User: The target is a cyclophilin-like domain-containing protein from Actinomycetes, and the binder is a nanobody, numbered sequentially.

Target: MNEGTPITFTVGDRTIRARLNNSDAARDFEEMLPVTLPWFRNLDIEYISELSDPLTETGPFYTDVQPGDIVYYNPRDSVTIIYEPTSSVPTLTKMGEITSDVSVFEDLPANVDMRIEAG

Starting nanobody: EVQLVESGGGVVQPGGSLRLSCAASGFTFSDADFFWYRQAAGIERELIASIDYKGSTEYVKSVKGRFTISRDNSENTMYLQMNSLRAEDTGLYYCATLRFEGGNYIRKVHWGQGTLVTVSS

Predicted starting complex, target first:
Amino acid sequence: MNEGTPITFTVGDRTIRARLNNSDAARDFEEMLPVTLPWFRNLDIEYISELSDPLTETGPFYTDVQPGDIVYYNPRDSVTIIYEPTSSVPTLTKMGEITSDVSVFEDLPANVDMRIEAG
Amino acid sequence: EVQLVESGGGVVQPGGSLRLSCAASGFTFSDADFFWYRQAAGIERELIASIDYKGSTEYVKSVKGRFTISRDNSENTMYLQMNSLRAEDTGLYYCATLRFEGGNYIRKVHWGQGTLVTVSS
Repeated sequence: MNEGTPITFTVGDRTIRARLNNSDAARDFEEMLPVTLPWFRNLDIEYISELSDPLTETGPFYTDVQPGDIVYYNPRDSVTIIYEPTSSVPTLTKMGEITSDVSVFEDLPANVDMRIEAG
Repeated sequence: EVQLVESGGGVVQPGGSLRLSCAASGFTFSDADFFWYRQAAGIERELIASIDYKGSTEYVKSVKGRFTISRDNSENTMYLQMNSLRAEDTGLYYCATLRFEGGNYIRKVHWGQGTLVTVSS
């Protein structure tokens, strides 16, 4: 599958690979790249970055969250990387997915800056 | 203890109106996002409207233009004004919240007990 844009997160010497899908939120996020964003770990299941400007959110709302999903929660302008099994919450839009080993997130600091680039 | 109590349901004819209320307690209301769901018999609950902590609203297509979600932070209450009701709107209506507490998003959705809306002639 070659849909969407490959992207890379960099944290120190670690590289985490992902792919954005073709959603409007993913397209807006891609236009921000390259960018370094702050992320915080929430409940040992996800990393969240609250954006200063909202992404364009047009649905559809996504309820079948899986580890590796990159989702947008529009009430808080938040991009979220889910890395452990969890239930969904209202108004999520799937933006993409992690394509490398998701377990790397278990070892990252609770608050971390990640550089994000196309490729 | 987090509590959500819905009220305002009832029996109404097609084309009628109802106003539902969701009274909340046990958490910081102004920091939370709120949602209305409905559940017809034999069907999973469906999200129909949302309002975030800033007051921004969203609606599913089937209710947009007919329903209005609102919040009153001074009364710790969320509302759903339902106009132009149709038979398809019959169901159990739940309010729900997603809270922000202690610097964390609380992933557990809290639900009220539901209030029944019946649209029949």

Advisor: All structures and outcomes here are computed predictions, and real binding may differ.

User: With Y to M at position 105, is the nanobody a stronger binder or a weaker one?

Advisor: A stronger one, by prediction. This CDR3 tyrosine lies against the target's F40, I48, Y73 and R76 and hydrogen bonds to E50 and S78. Methionine keeps the Y73 contact and a backbone hydrogen bond to the target's N42, and reaches V89. A flexible, nonpolar chain may fit here better despite the lost bonds. This variant becomes the parent, on which further replacements are made.

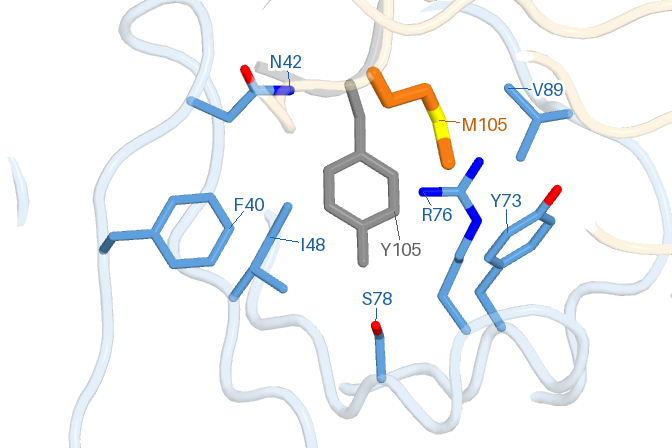
Y to M at position 105, old side chain gray and new orange, with target residues including N42, Y73 and V89 in blue. Each close-up shows one of several predicted models, with close polar atoms joined by dashes; the text goes by what most predictions agree on, which may be fewer bonds.

User: Do F to T at position 35, F to G at 100 and N to Y at 104 together disrupt association?

Advisor: Yes, severely, with no reliable binding mode predicted. In the parent, F35 in CDR1 meets the target's Y73, P90 and T91. In CDR3, F100 meets the target's R76, and N104 grazes its F40 and N42. Losing two aromatic rings plausibly matters, but no single replacement can be blamed.

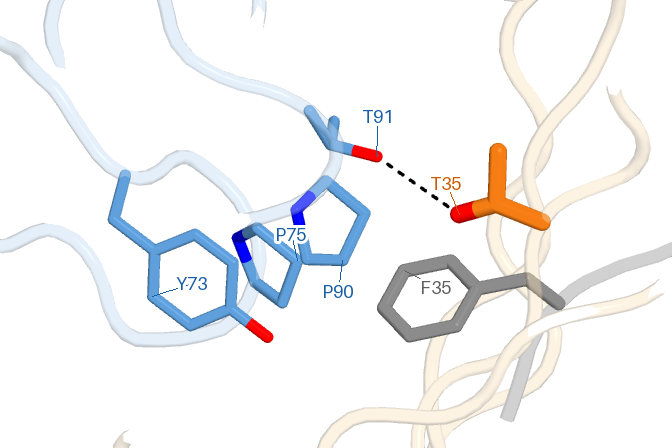
F to T at position 35, with target Y73, P75, P90 and T91.

User: Would F to I at position 35, alone, be a step backward?

Advisor: Yes, predicted binding worsens sharply, and the nanobody cannot be placed with confidence. Isoleucine is still hydrophobic, so the target's Y73, P90 and T91 seem to need the reach or flat face of the ring.

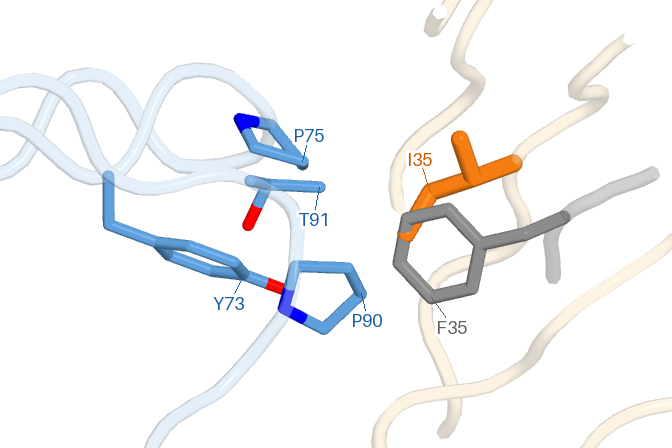
F to I at position 35, beside target Y73, P75, P90 and T91.

User: Would it bind better or worse after D to I at position 52?

Advisor: Worse, according to the prediction. Both side chains at this CDR2 position rest against the target's P75, so the contacts do not explain the decline.

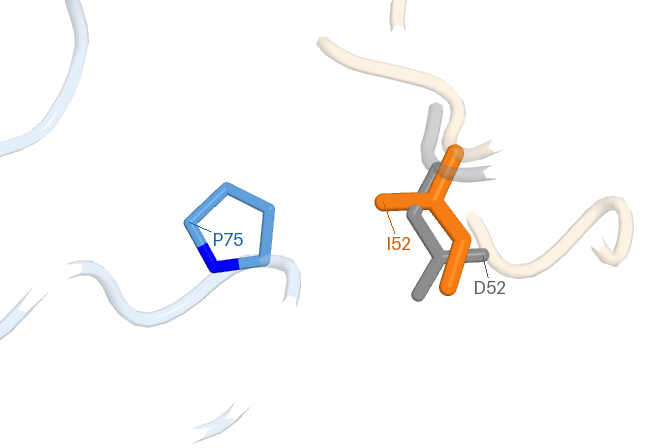
D to I at position 52, with target P75.

User: Does A to E at position 32 make a better binder?

Advisor: No, a far worse one is expected, with no dependable structure for the complex. This CDR1 alanine only brushes the target's R76. Glutamate might seem a natural partner for arginine, but perhaps the loop cannot accommodate its size or charge.

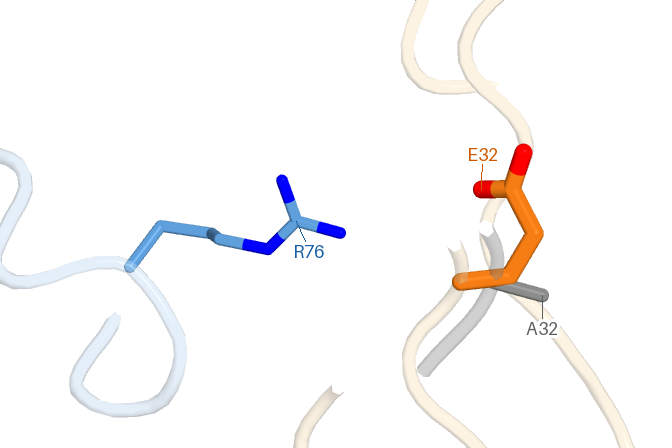
A to E at position 32, with target R76.

User: How does N to V at position 104 rate?

Advisor: Most likely harmful, as modelled. The CDR3 asparagine lightly touches the target's F40 and N42, and valine keeps only the faint N42 contact. A short, branched chain may be unable to reach F40.

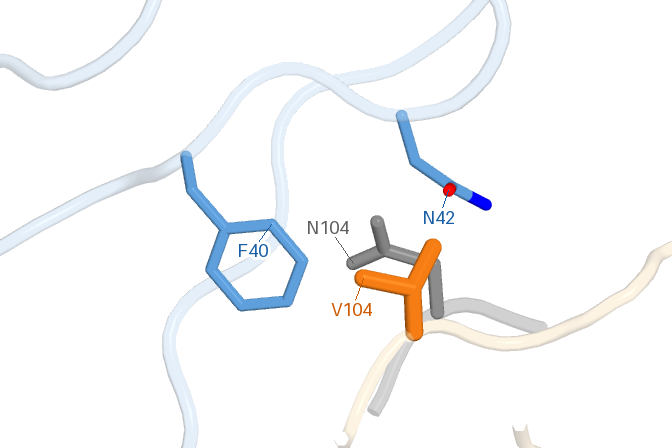
N to V at position 104, with target F40 and N42.

User: Is the variant with N to R at position 104 stronger or weaker than the parent?

Advisor: Stronger, by prediction. Arginine settles against the target's F40, which asparagine only skims. Its long chain and flat guanidinium group suit an aromatic surface, which may explain the gain. This becomes the parent, carrying R104 and M105.

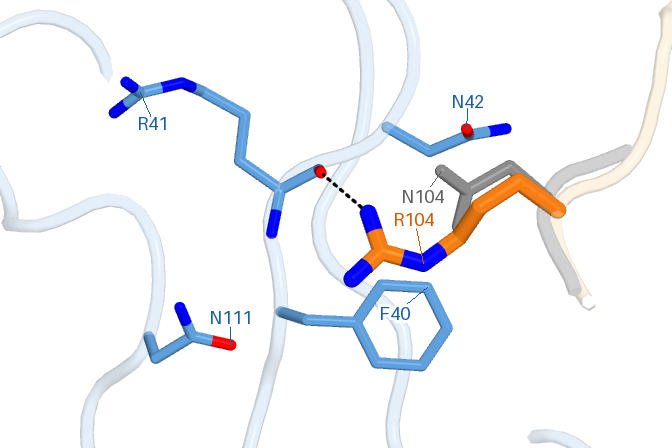
N to R at position 104, with target F40, R41, N42 and N111.

User: Does V to S at position 109 disrupt association?

Advisor: Yes, predicted association is badly disrupted, and no convincing complex emerges. This CDR3 valine sits against the target's P90. Serine is smaller and polar, and probably covers the nonpolar proline ring poorly.

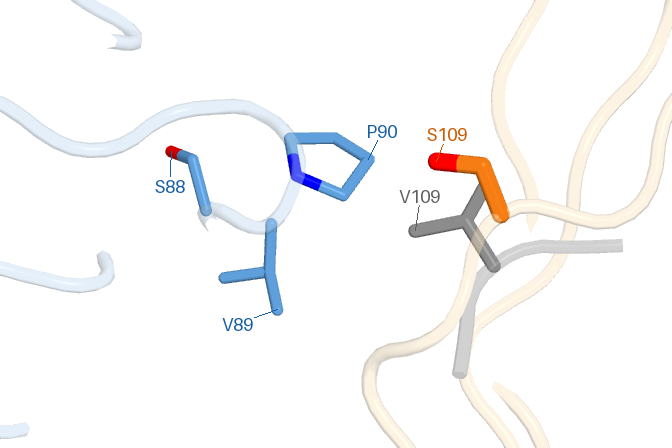
V to S at position 109, overlaid on the parent's pose, with target S88, V89 and P90.

User: Would D to W at position 52 be a step backward?

Advisor: Yes, a large one in computed binding. Tryptophan keeps the target's P75 and adds N74, while the binder's V109 gains target V89. However, the binder's F35, L47 and R107 lose contact with the target's Y73, T91 and L43, respectively, and binder E58 approaches the similarly negative target E57. The bulky ring seems to unsettle the wider interface.

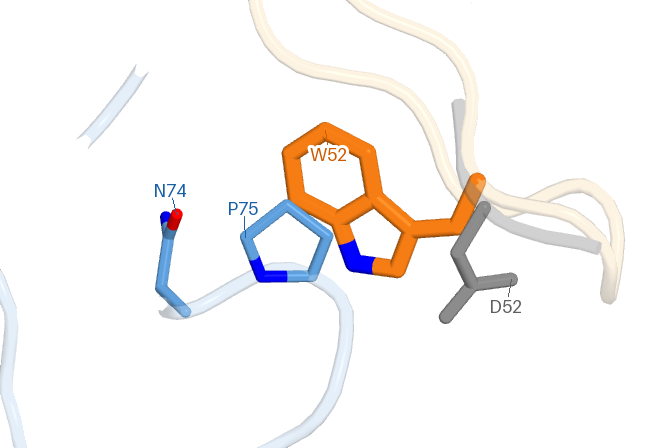
D to W at position 52, with target N74 and P75.

User: Would binding be better or worse after S to Q at position 50?

Advisor: Much worse, the prediction suggests. This CDR2 serine hardly reaches the target's T91, whereas glutamine presses against it and hydrogen bonds to N74. These added contacts do not explain the loss, though space may be tight here.

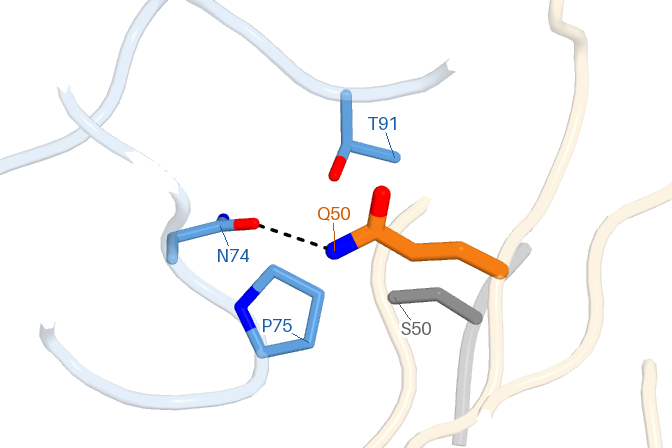
S to Q at position 50, with target N74, P75 and T91.

User: Do F to P at position 35, G to A at 103 and R to N at 107 make a better binder?

Advisor: No, a far worse one is predicted. In the parent, R107 in CDR3 lies along the target's L43, I45 and V89, forms a salt bridge with E46, and hydrogen bonds to T86 and the S87 backbone. Asparagine merely grazes L43. Proline at 35 keeps only the target's P90, while alanine at 103 in CDR3 makes fuller contact with target E50. The nanobody shifts, separating its M105 from target Y73 and its V109 from target P90. The losses at 35 and 107 are likely causes, but their effects cannot be separated.

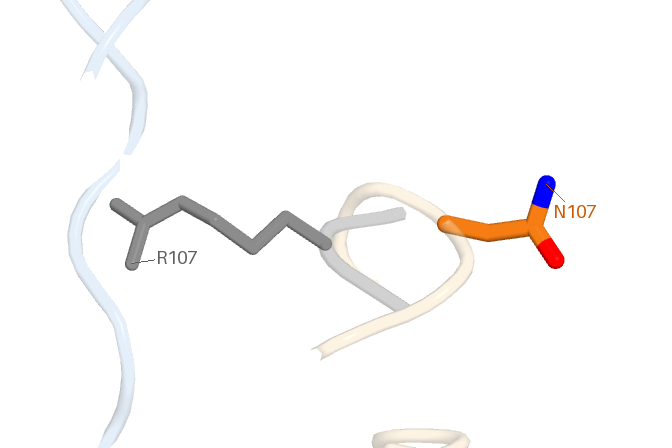
R to N at position 107, with the parent overlaid on the variant's pose and no target residue near enough to draw.

User: How do D to E at position 52, Y to I at 53 and R to S at 107 rate together?

Advisor: Very harmful in the prediction, which finds no trustworthy bound arrangement. The parent's D52 and Y53 in CDR2 touch the target's P75 and R76, respectively, and serine cannot reproduce arginine's salt bridge to target E46. Any of the three could contribute.

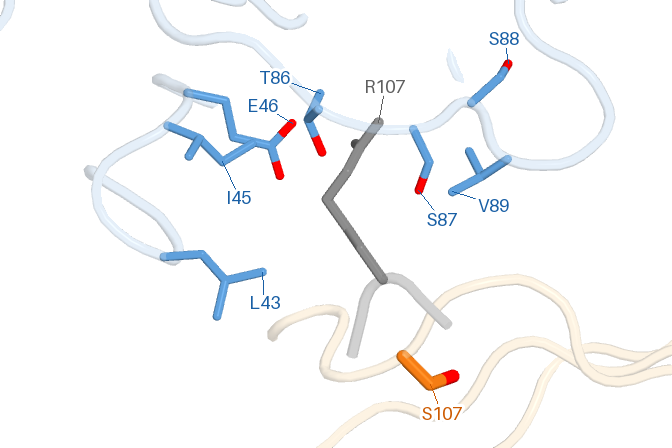
R to S at position 107, overlaid on the parent's pose, with target residues including L43, E46 and S87.

User: Does R to Y at position 104 give a stronger binder or a weaker one?

Advisor: Neither; it is expected to bind about equally. Tyrosine also lies against the target's F40, suggesting that covering this ring matters more than positive charge. The parent keeps R104.

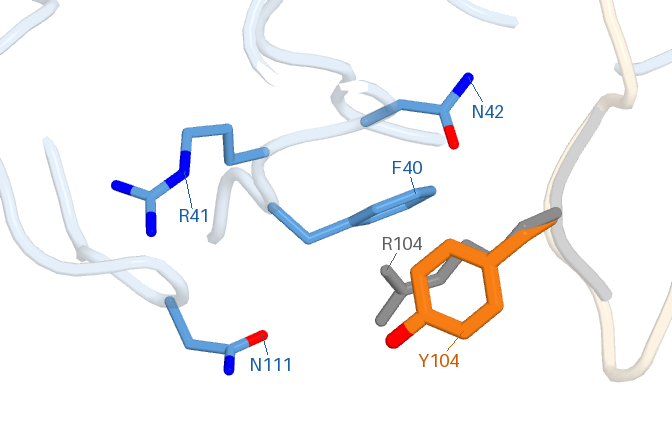
R to Y at position 104, with target F40, R41, N42 and N111.

User: Does R to T at position 104 disrupt association?

Advisor: Yes, greatly, as modelled. Threonine gives up the target's F40 and only brushes N42, and the binder's M105 loses its backbone hydrogen bond to N42. Like valine, threonine branches next to the backbone, which may suit this loop poorly.

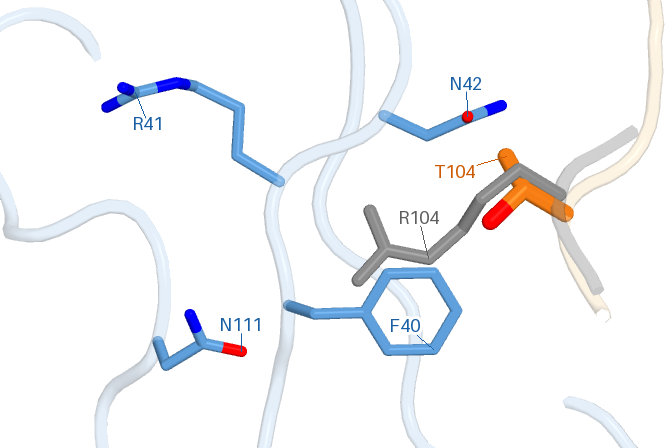
R to T at position 104, with target F40, R41, N42 and N111.

User: Would D to N at position 33, L to I at 98 and F to Y at 100 be a step backward?

Advisor: Yes, predicted binding falls steeply, leaving the nanobody's placement uncertain. The parent's D33 in CDR1 hydrogen bonds to the target's Y73 and forms a salt bridge with R76. In CDR3, L98 meets target Y73, V89 and P90, and F100 meets target R76. Neutral asparagine cannot keep the salt bridge, a plausible cause that this variant does not isolate.

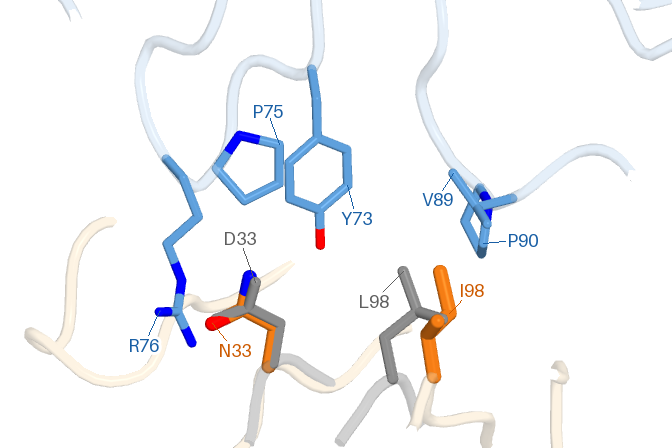
D to N at position 33 and L to I at 98, overlaid on the parent's pose, with target Y73, P75, R76, V89 and P90.

User: Would it bind better or worse after R to S at position 104?

Advisor: Worse, by prediction. Serine makes only glancing contact with the target's F40 and N42, and the binder's R107 loses target I45. Again, a short side chain seems unable to cover F40.

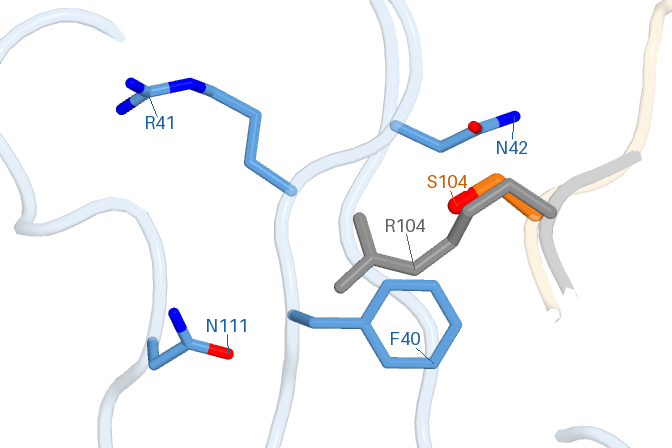
R to S at position 104, with target F40, R41, N42 and N111.

User: Does M to Y at position 105 make the current parent a better binder?

Advisor: No, a much worse one is expected. Tyrosine keeps the backbone bond to the target's N42, but trades Y73 and V89 for F40, I48, R76 and a hydrogen bond to E50. The binder's R104 also loses target F40, so the two neighbours may compete for that ring.

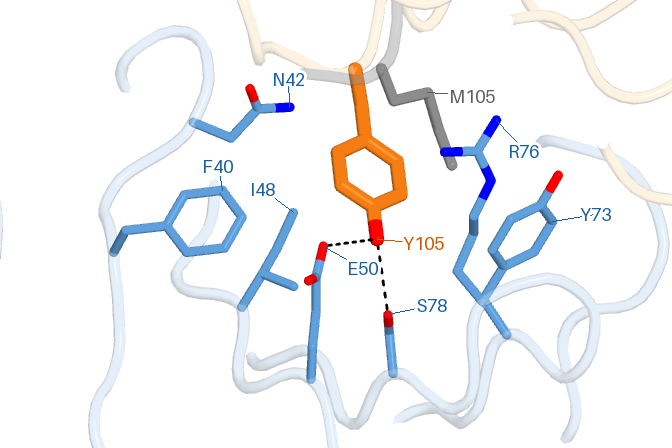
M to Y at position 105, with target residues including F40, I48, E50 and R76.

User: How does F to L at position 35 rate?

Advisor: Most likely very harmful, with no credible complex predicted. Like isoleucine, leucine apparently cannot stand in for phenylalanine against the target's Y73, P90 and T91, which strengthens the case for an aromatic ring.

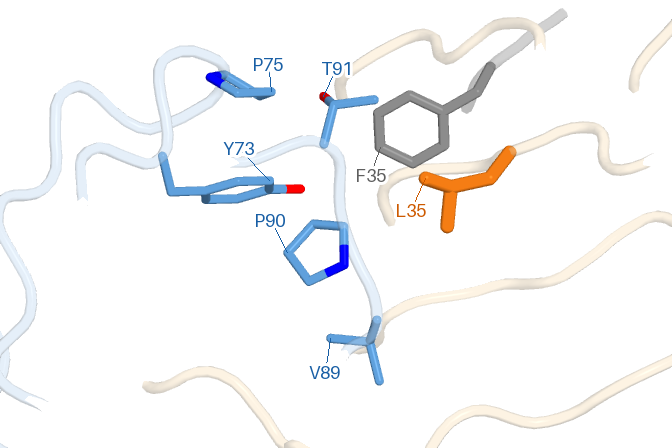
F to L at position 35, with target Y73, P75, V89, P90 and T91.

User: With D to S at position 52, E to L at 58 and L to I at 98, is the binder stronger or weaker?

Advisor: Far stronger, by prediction, and this becomes the parent. At 58 in CDR2, glutamate only skims the target's N74, while leucine rests against E57, F61 and N74. It adds nonpolar contact and removes a negative charge near target E57. Serine at 52 keeps target P75, which the binder's D33 and F35 now also touch. Isoleucine at 98 keeps target V89 and P90 but loses Y73. Leucine offers the clearest rationale, though none of the three is tested alone.

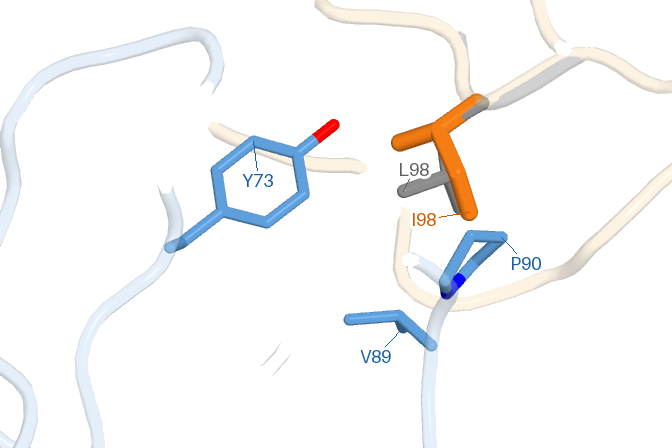
L to I at position 98, with target Y73, V89 and P90.

User: Which design ranks best overall?

Advisor: That last variant, predicted to bind far better than the start, with a confidently modelled interface. It carries S52, L58, I98, R104 and M105.

Its sequence: EVQLVESGGGVVQPGGSLRLSCAASGFTFSDADFFWYRQAAGIERELIASISYKGSTLYVKSVKGRFTISRDNSENTMYLQMNSLRAEDTGLYYCATIRFEGGRMIRKVHWGQGTLVTVSS

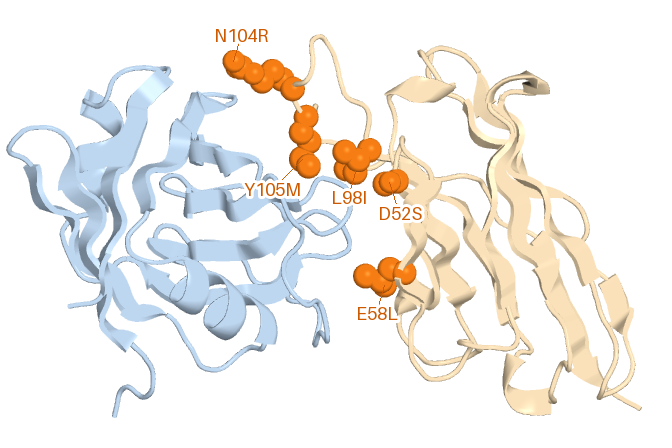
The whole complex, target pale blue and binder pale orange, with side chains that differ from the start as orange spheres.

User: What does this target want from a binder?

Advisor: The predictions favor nonpolar cover over the target's Y73, V89 and P90, supplied by phenylalanine at binder position 35, methionine at 105, valine at 109 and isoleucine or leucine at 98. The best design also pairs charges, binder D33 with target R76 and binder R107 with target E46, although neither is changed alone. The binder's Y53 and F100 add aromatic contacts to that same target arginine.

They also favor a long or aromatic side chain at 104, arginine or tyrosine, to reach the target's F40. Leucine at 58, against target F61, is favored in combination with serine at 52 and isoleucine at 98.

They disfavor aliphatic substitutes at 35, short side chains at 104, tyrosine at 105, serine at 109, glutamate at 32, glutamine at 50 and bulky hydrophobic residues at 52. Extra contacts at one position seem to help only when the rest of the interface can accommodate them.